A minibinder against a Plantactinospora STAS domain protein

The target was a STAS domain-containing protein from Plantactinospora. Its site was a mostly helical face, with a nonpolar middle and charged margins, and its partner was a 74-residue minibinder.

Target sequence: MVMTAGPLRVDVVERDRPSVTLRLAGDLAFDTSAQLLRAAERLLAEGYCRLRIDLAALRLCDSSGLSALIEVHHAARDAGGWMRPVGPSRPLLGLFARTGLDRVFLLDGTPVGDRATG

Starting binder: SNSKYELAKKLIKILRKLAKDDEVVQNLADHYEKKVDEAMEDDDGIDIADLLLIIVILLVYIKLYAKEEEEEEQ

Co-folded model of the target and the binder:
């Protein structure tokens, strides 16, 4: 199903293999999180293992949305890359901080490069 | 009451074992363990909604790493 004016839009806005940027708009929740997962799976299969997820237009992210972001992060890492959130709103940054996910996602955004296994 | 805190601590131990080679996940487990320990000592500890989110996140990770171990065996 292609997103239109529904609760979540997922747009590929930049491709530079192995990197890609997805822009999310609307609600990342129980009934929409599969759209993100399917888009990420397709991009990973196409050789894009470095996923930037632009969250600037995301209005809502519940526990299902967090779970989906974790799954995308894990899948990208298994493919030898990473997933990095870009532009989360202040409330979403707060949610990342309260859950500690800012330690998971944004650690790869520092100038350490790709972390080798320990 | 305390049963949610004990569940979180058990899940943290399971995750540390499953993800022993994942420094990022080990750091997350350290963070959660400190939060849970502080909440158990302090009546003004973690909000119940945040504790439930932590449990959900732990379960997602456990599921992901348990699936990887199954695939490694076969």
């Amino acid at each position: 199903m292609v997103m239109t004016a529904g609760p979540l839009r997922v747009d590929v806005v930049e491709r530079d293999r192995p990197s890609v940027t997805l822009r999310l708009a609307g609600d990342l929740a129980f009934d929409t999180s599969a759209q993100l997962l399917r888009a990420a799976e397709r991009l990973l299969a196409e050789g894009y293992c470095r996923l930037r997820i632009d969250l600037a237009a995301l209005r809502l992210c519940d526990s299902s949305g967090l779970s989906a972001l974790i799954e995308v992060h894990h899948a990208a890492r298994d493919a030898g890359g990473w997933m990095r959130p870009v532009g989360p709103s202040r409330p979403l940054l707060g949610l990342f901080a309260r859950t500690g996910l800012d330690r998971v996602f944004l650690l790869d955004g520092t100038p350490v490069g790709d972390r080798a296994t320990g | 009451s305390n049963s949610k805190y004990e569940l979180a601590k058990k899940l943290i131990k399971i995750l540390r074992k499953l993800a022993k080679d994942d420094e990022v996940v080990q750091n997350l487990a350290d963070h959660y363990e400190k939060k849970v320990d502080e909440a158990m000592e302090d009546d003004d500890g973690i909000d119940i909604a945040d504790l439930l989110l932590i449990i959900v996140i732990l379960l997602v990770y456990i599921k992901l790493y348990a699936k990887e171990e199954e695939e490694e065996e076969q």

All structures and binding effects described here were predicted by computation, and none is an experimental finding.

At the outset, the binder's third helix laid L53, I57, V60 and Y61 across a target patch that included I70, T99 and L101. From its second helix, V24 and L28 met target V104, while Y32 hydrogen-bonded to the backbone of target T99.

The first design combined E23Y, V24W and Y61I. Binder E23 had no lasting partner, V24 touched target V104, and Y61 touched target I70. Where these mutations were made, predicted affinity fell steeply. No reliable complex emerged, and the loss could not be assigned to any one mutation.

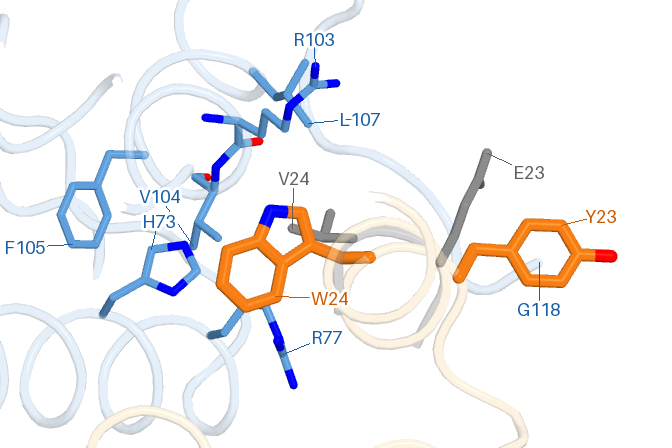
Binder V24W and E23Y near target R77, R103 and V104, with old side chains gray, new ones orange and target residues blue. In every panel, a dashed line is a polar contact in that particular model; the text counts only contacts that most of the models share.

H31F replaced a second-helix histidine that lay against target R103 and hydrogen-bonded to it. The takeaway was that modelled binding deteriorated badly. The binder could not be placed with confidence, so loss of the hydrogen bond was only a possible cause in this setting.

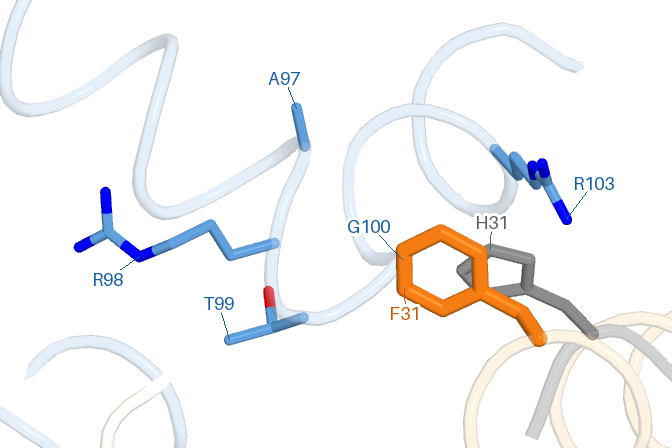
Binder H31F beside target R98, G100 and R103.

V24I enlarged the second-helix residue resting on target V104. It was expected to raise affinity, and this design became the running best. Isoleucine kept that contact and also reached target R77, suggesting that its extra carbon filled spare room.

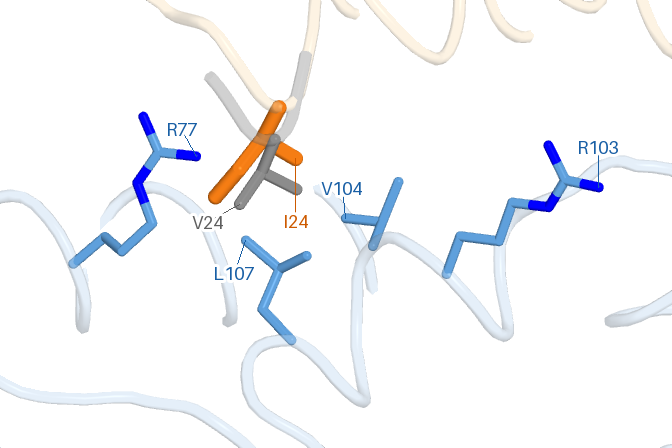
Binder V24I with target R77 and V104.

V56D put a charge on the third helix, where valine had only grazed target S63 and S67. This variant's predicted binding was stronger than that of the running best, and it was carried forward with V24I. Aspartate merely brushed target S63, while binder L64 gained contact with target E71. A polar group may have suited the nearby serines, but the contacts did not clearly explain the gain.

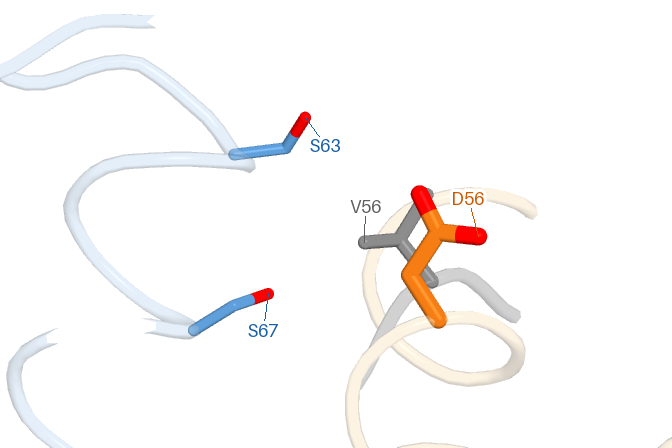
Binder V56D near target S63 and S67.

K35R, L53R and Y65G came together. Binder K35 had skimmed target R98, L53 had covered target S63 and T99, and Y65 had leaned on target H74. With these mutations, computed affinity dropped sharply. No dependable structure resulted, though crowding a charge into the interface and deleting a ring were both plausible costs.

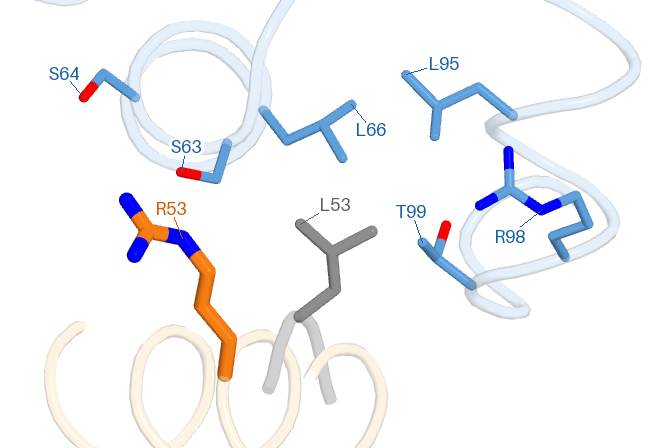
Binder L53R among target S63, R98 and T99.

L64Y exchanged a third-helix leucine lying against target E71 and H74. In the prediction, binding deteriorated greatly. Tyrosine touched target H74 and hydrogen-bonded to target D78, and binder Y61 also reached H74, but binder Y65 and E68 lost their hold on that histidine. The rearrangement apparently cost more than it returned here.

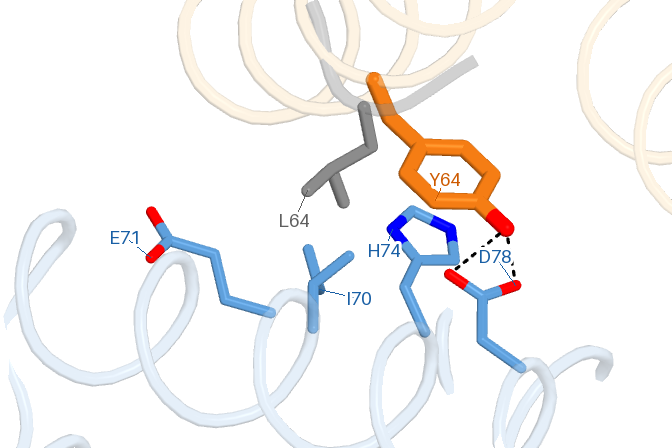
Binder L64Y with target E71, H74 and D78.

I24Y placed a ring where isoleucine met target R77 and V104. It was expected to lower affinity. Tyrosine retained both partners and added target L107, so fit probably mattered more than reach.

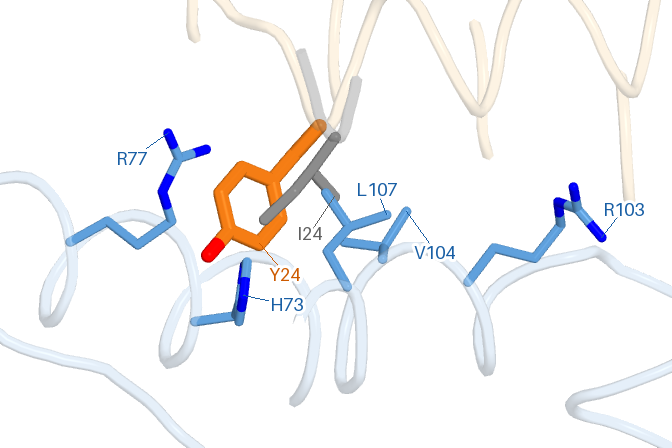
Binder I24Y near target R77, V104 and L107.

V60N altered a third-helix valine seated on target S67 and I70. Its modelled binding was far weaker than that of the running best. The bound arrangement was uncertain, but a polar amide would plausibly be a poor neighbor for target I70.

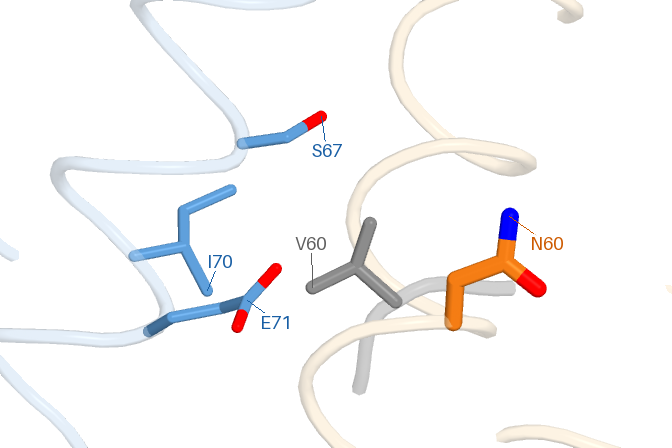
Binder V60N beside target S67 and I70.

I24R returned to the isoleucine touching target R77 and V104. With arginine there, predicted affinity fell a long way. It reached target L107 and formed a salt bridge with target D108, but left V104 and lay against the positively charged R77. Repulsion and lost nonpolar contact probably outweighed the bridge.

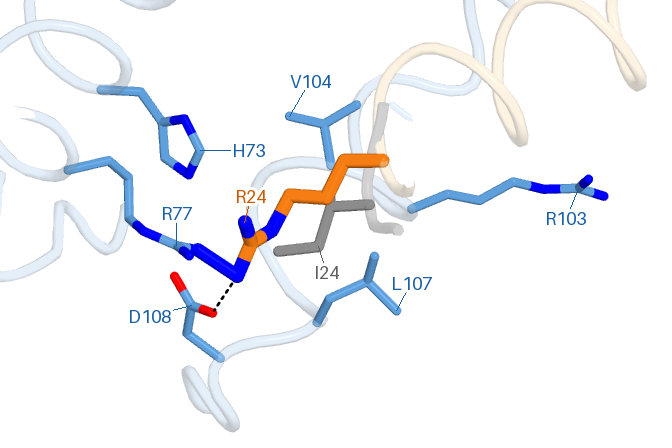
Binder I24R with target R77, V104, L107 and D108.

Y61L removed a third-helix ring that rested on target I70. The computed result was a marked deterioration in binding. Leucine still touched I70, so the contacts offered little explanation, although it may have filled the space less fully.

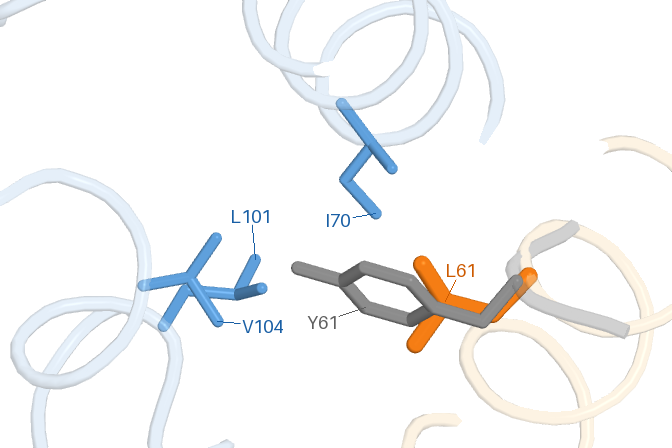
Binder Y61L near target I70, L101 and V104.

Y65S shortened the third-helix tyrosine lying on target H74. It was expected to lower affinity substantially. Serine hardly reached H74, and a new hydrogen bond from binder Y61 to target H73 apparently could not make up for the missing ring.

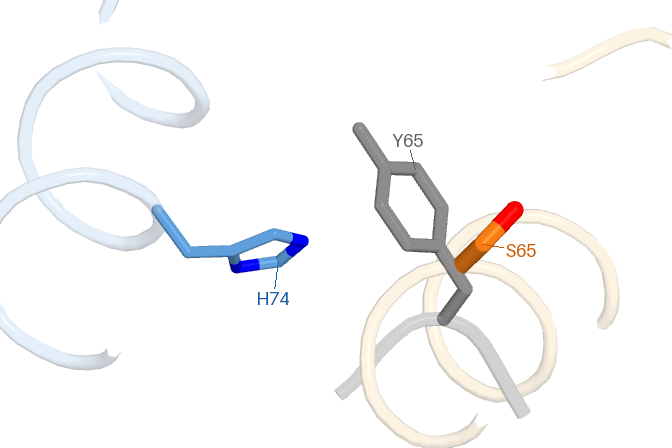
Binder Y65S beside target H74.

D22E, L53T and Y61M changed a loop aspartate paired with target R77, the leucine on target S63 and T99, and the tyrosine on target I70. Predicted binding was much weaker than that of the running best. Glutamate preserved the salt bridge, but threonine lost target S63 and methionine scarcely met I70. Thinner packing may have been responsible, despite new contacts from binder D56 and E68.

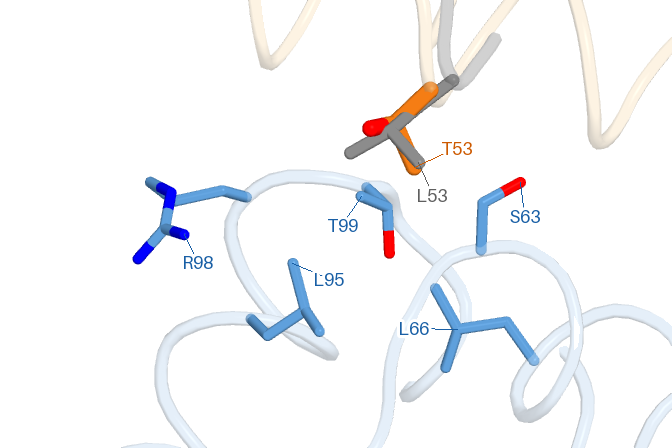
Binder L53T among target S63, L66 and T99.

The next design carried V25Y, Y65A and E68K. Binder V25 had no regular contact, Y65 lay on target H74, and E68 hydrogen-bonded to H74 near the like-charged target D78. With these mutations, modelled affinity declined severely. The new tyrosine reached H74, but binder positions 65 and 68 both disengaged, which seemed a poor exchange.

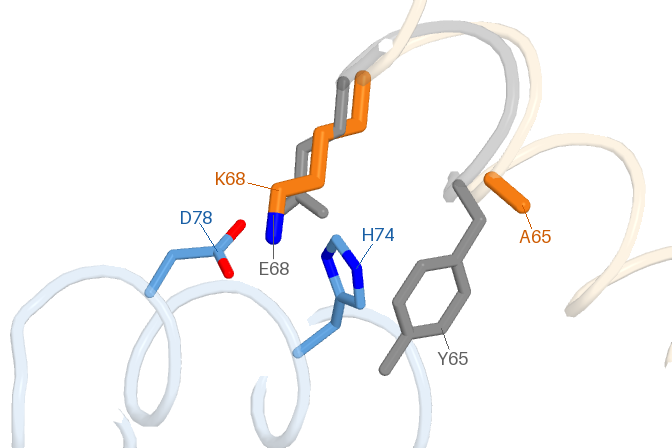
Binder E68K and Y65A with target H74 and D78.

D22L replaced the loop aspartate that formed a salt bridge with target R77. Binding, as predicted, deteriorated heavily. No trustworthy complex was obtained, but leucine's inability to pair with arginine was a likely reason.

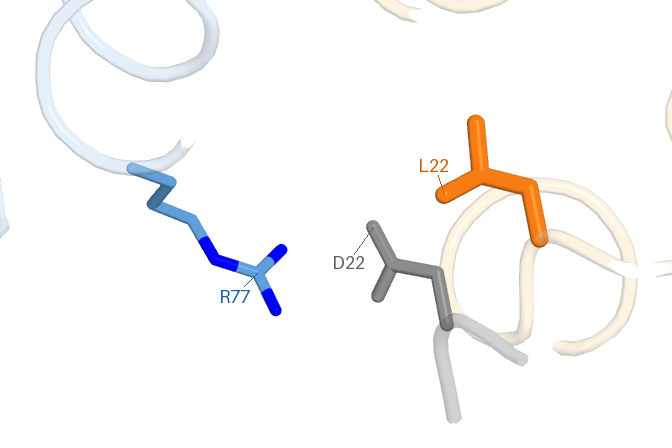
Binder D22L beside target R77.

H31F, Y61F and L64Y were then combined. Binder H31 had engaged target R103, Y61 target I70, and L64 target E71 and H74. Together the mutations were expected to raise affinity, and all three entered the running best. Binder F31 spread over target R98, G100 and R103, F61 over target I70, H74 and V104, and Y64 over target H74 and D78, with a hydrogen bond to the latter. Binder N27, D56 and Y65 gained hydrogen bonds to target R103, S63 and R77 respectively, while binder Y65 and E68 released target H74.

H31F and L64Y had each fared badly alone. Removing the hydroxyl at binder position 61 may have let the ring settle in a way that accommodated them, but Y61F was never isolated, so the credit belonged to the combination.

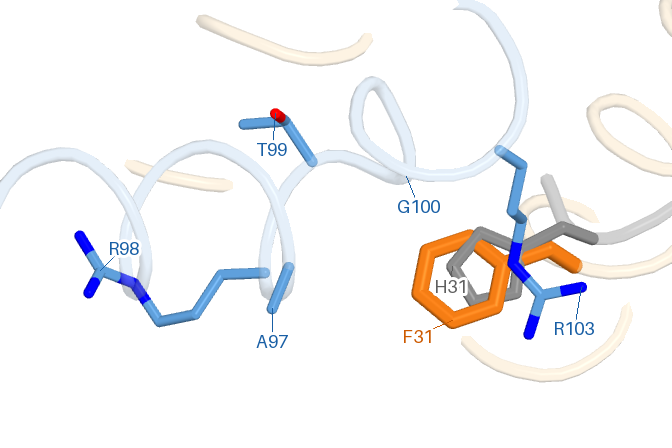
Binder H31F with target R98, T99, G100 and R103.

Y65A trimmed the tyrosine now hydrogen-bonded to target R77. This variant's computed binding was weaker than that of the running best. Alanine found no stable partner, binder Y64 lost target D78, and binder D56 lost its bond to target S63, suggesting that Y65 had steadied the wider interface.

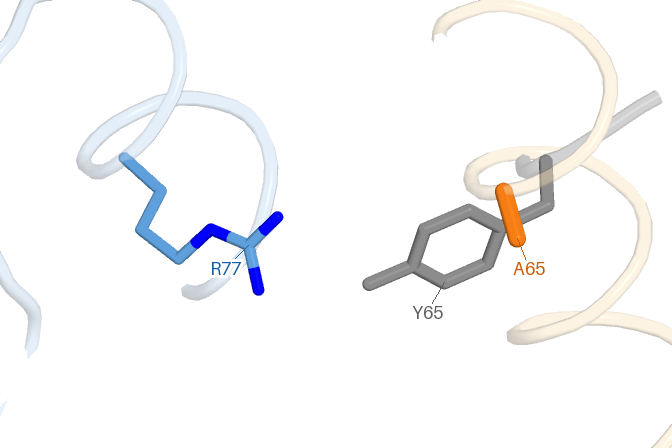
Binder Y65A near target R77.

Y65R replaced the same partner of target R77 with arginine. Where it was made, predicted affinity plunged. The model gave no convincing placement, although repulsion between the arginines could have compounded the loss of the tyrosine.

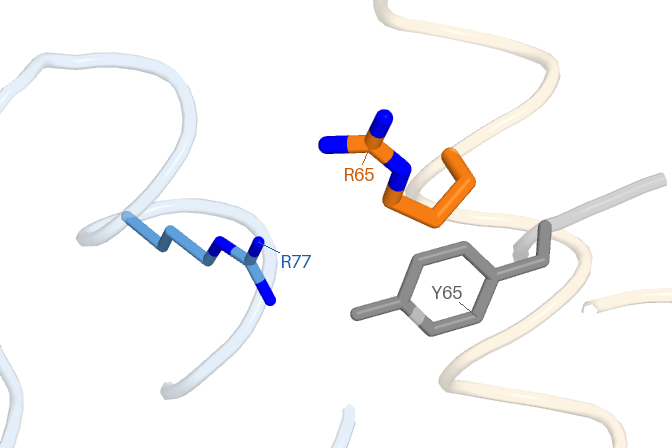
Binder Y65R near target R77.

G45S changed a loop glycine with no persistent target contact. Modelled binding held roughly steady, and the mutation was not kept. Serine likewise stayed out of the interface, which probably explained the indifference.

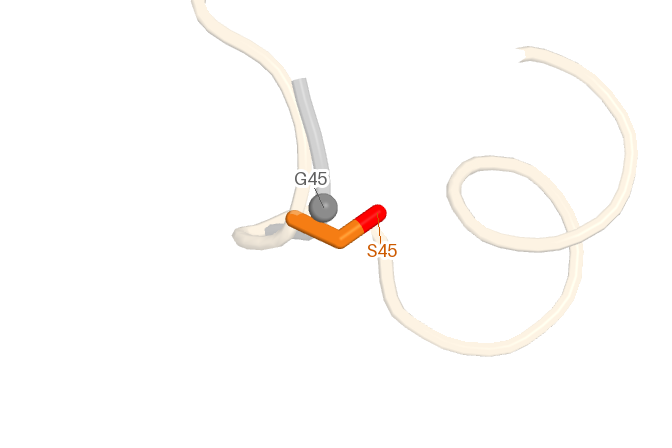
Binder G45S, with no target residue close enough to be drawn.

The best design overall carried V24I, H31F, V56D, Y61F and L64Y, and was predicted to bind far better than the starting binder.

Final binder: SNSKYELAKKLIKILRKLAKDDEIVQNLADFYEKKVDEAMEDDDGIDIADLLLIIDILLVFIKYYAKEEEEEEQ

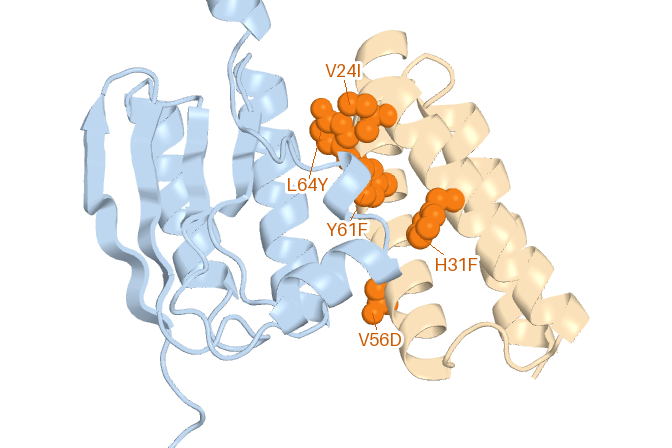
The whole final complex, with the target pale blue, the binder pale orange and side chains that differ from the start as orange spheres.

The predictions favored a nonpolar center, with binder L53, I57 and V60 covering the target surface around I70 and T99, and binder I24 and L28 on target V104. Binder L28, Y32 and I57 kept their contacts but were never varied. At binder position 24, isoleucine was preferred to valine, tyrosine or arginine. The aromatic binder residues F31, F61 and Y64 were favored as a set. Around this center, the preferred binder offered an acidic residue at 22 and tyrosine at 65 to target R77, and aspartate at 56 to target S63.

The predictions argued against arginine at binder positions 24 or 65 near target R77, leucine in place of the acid at 22, a polar amide at 60, and removal of the rings at 61 or 65.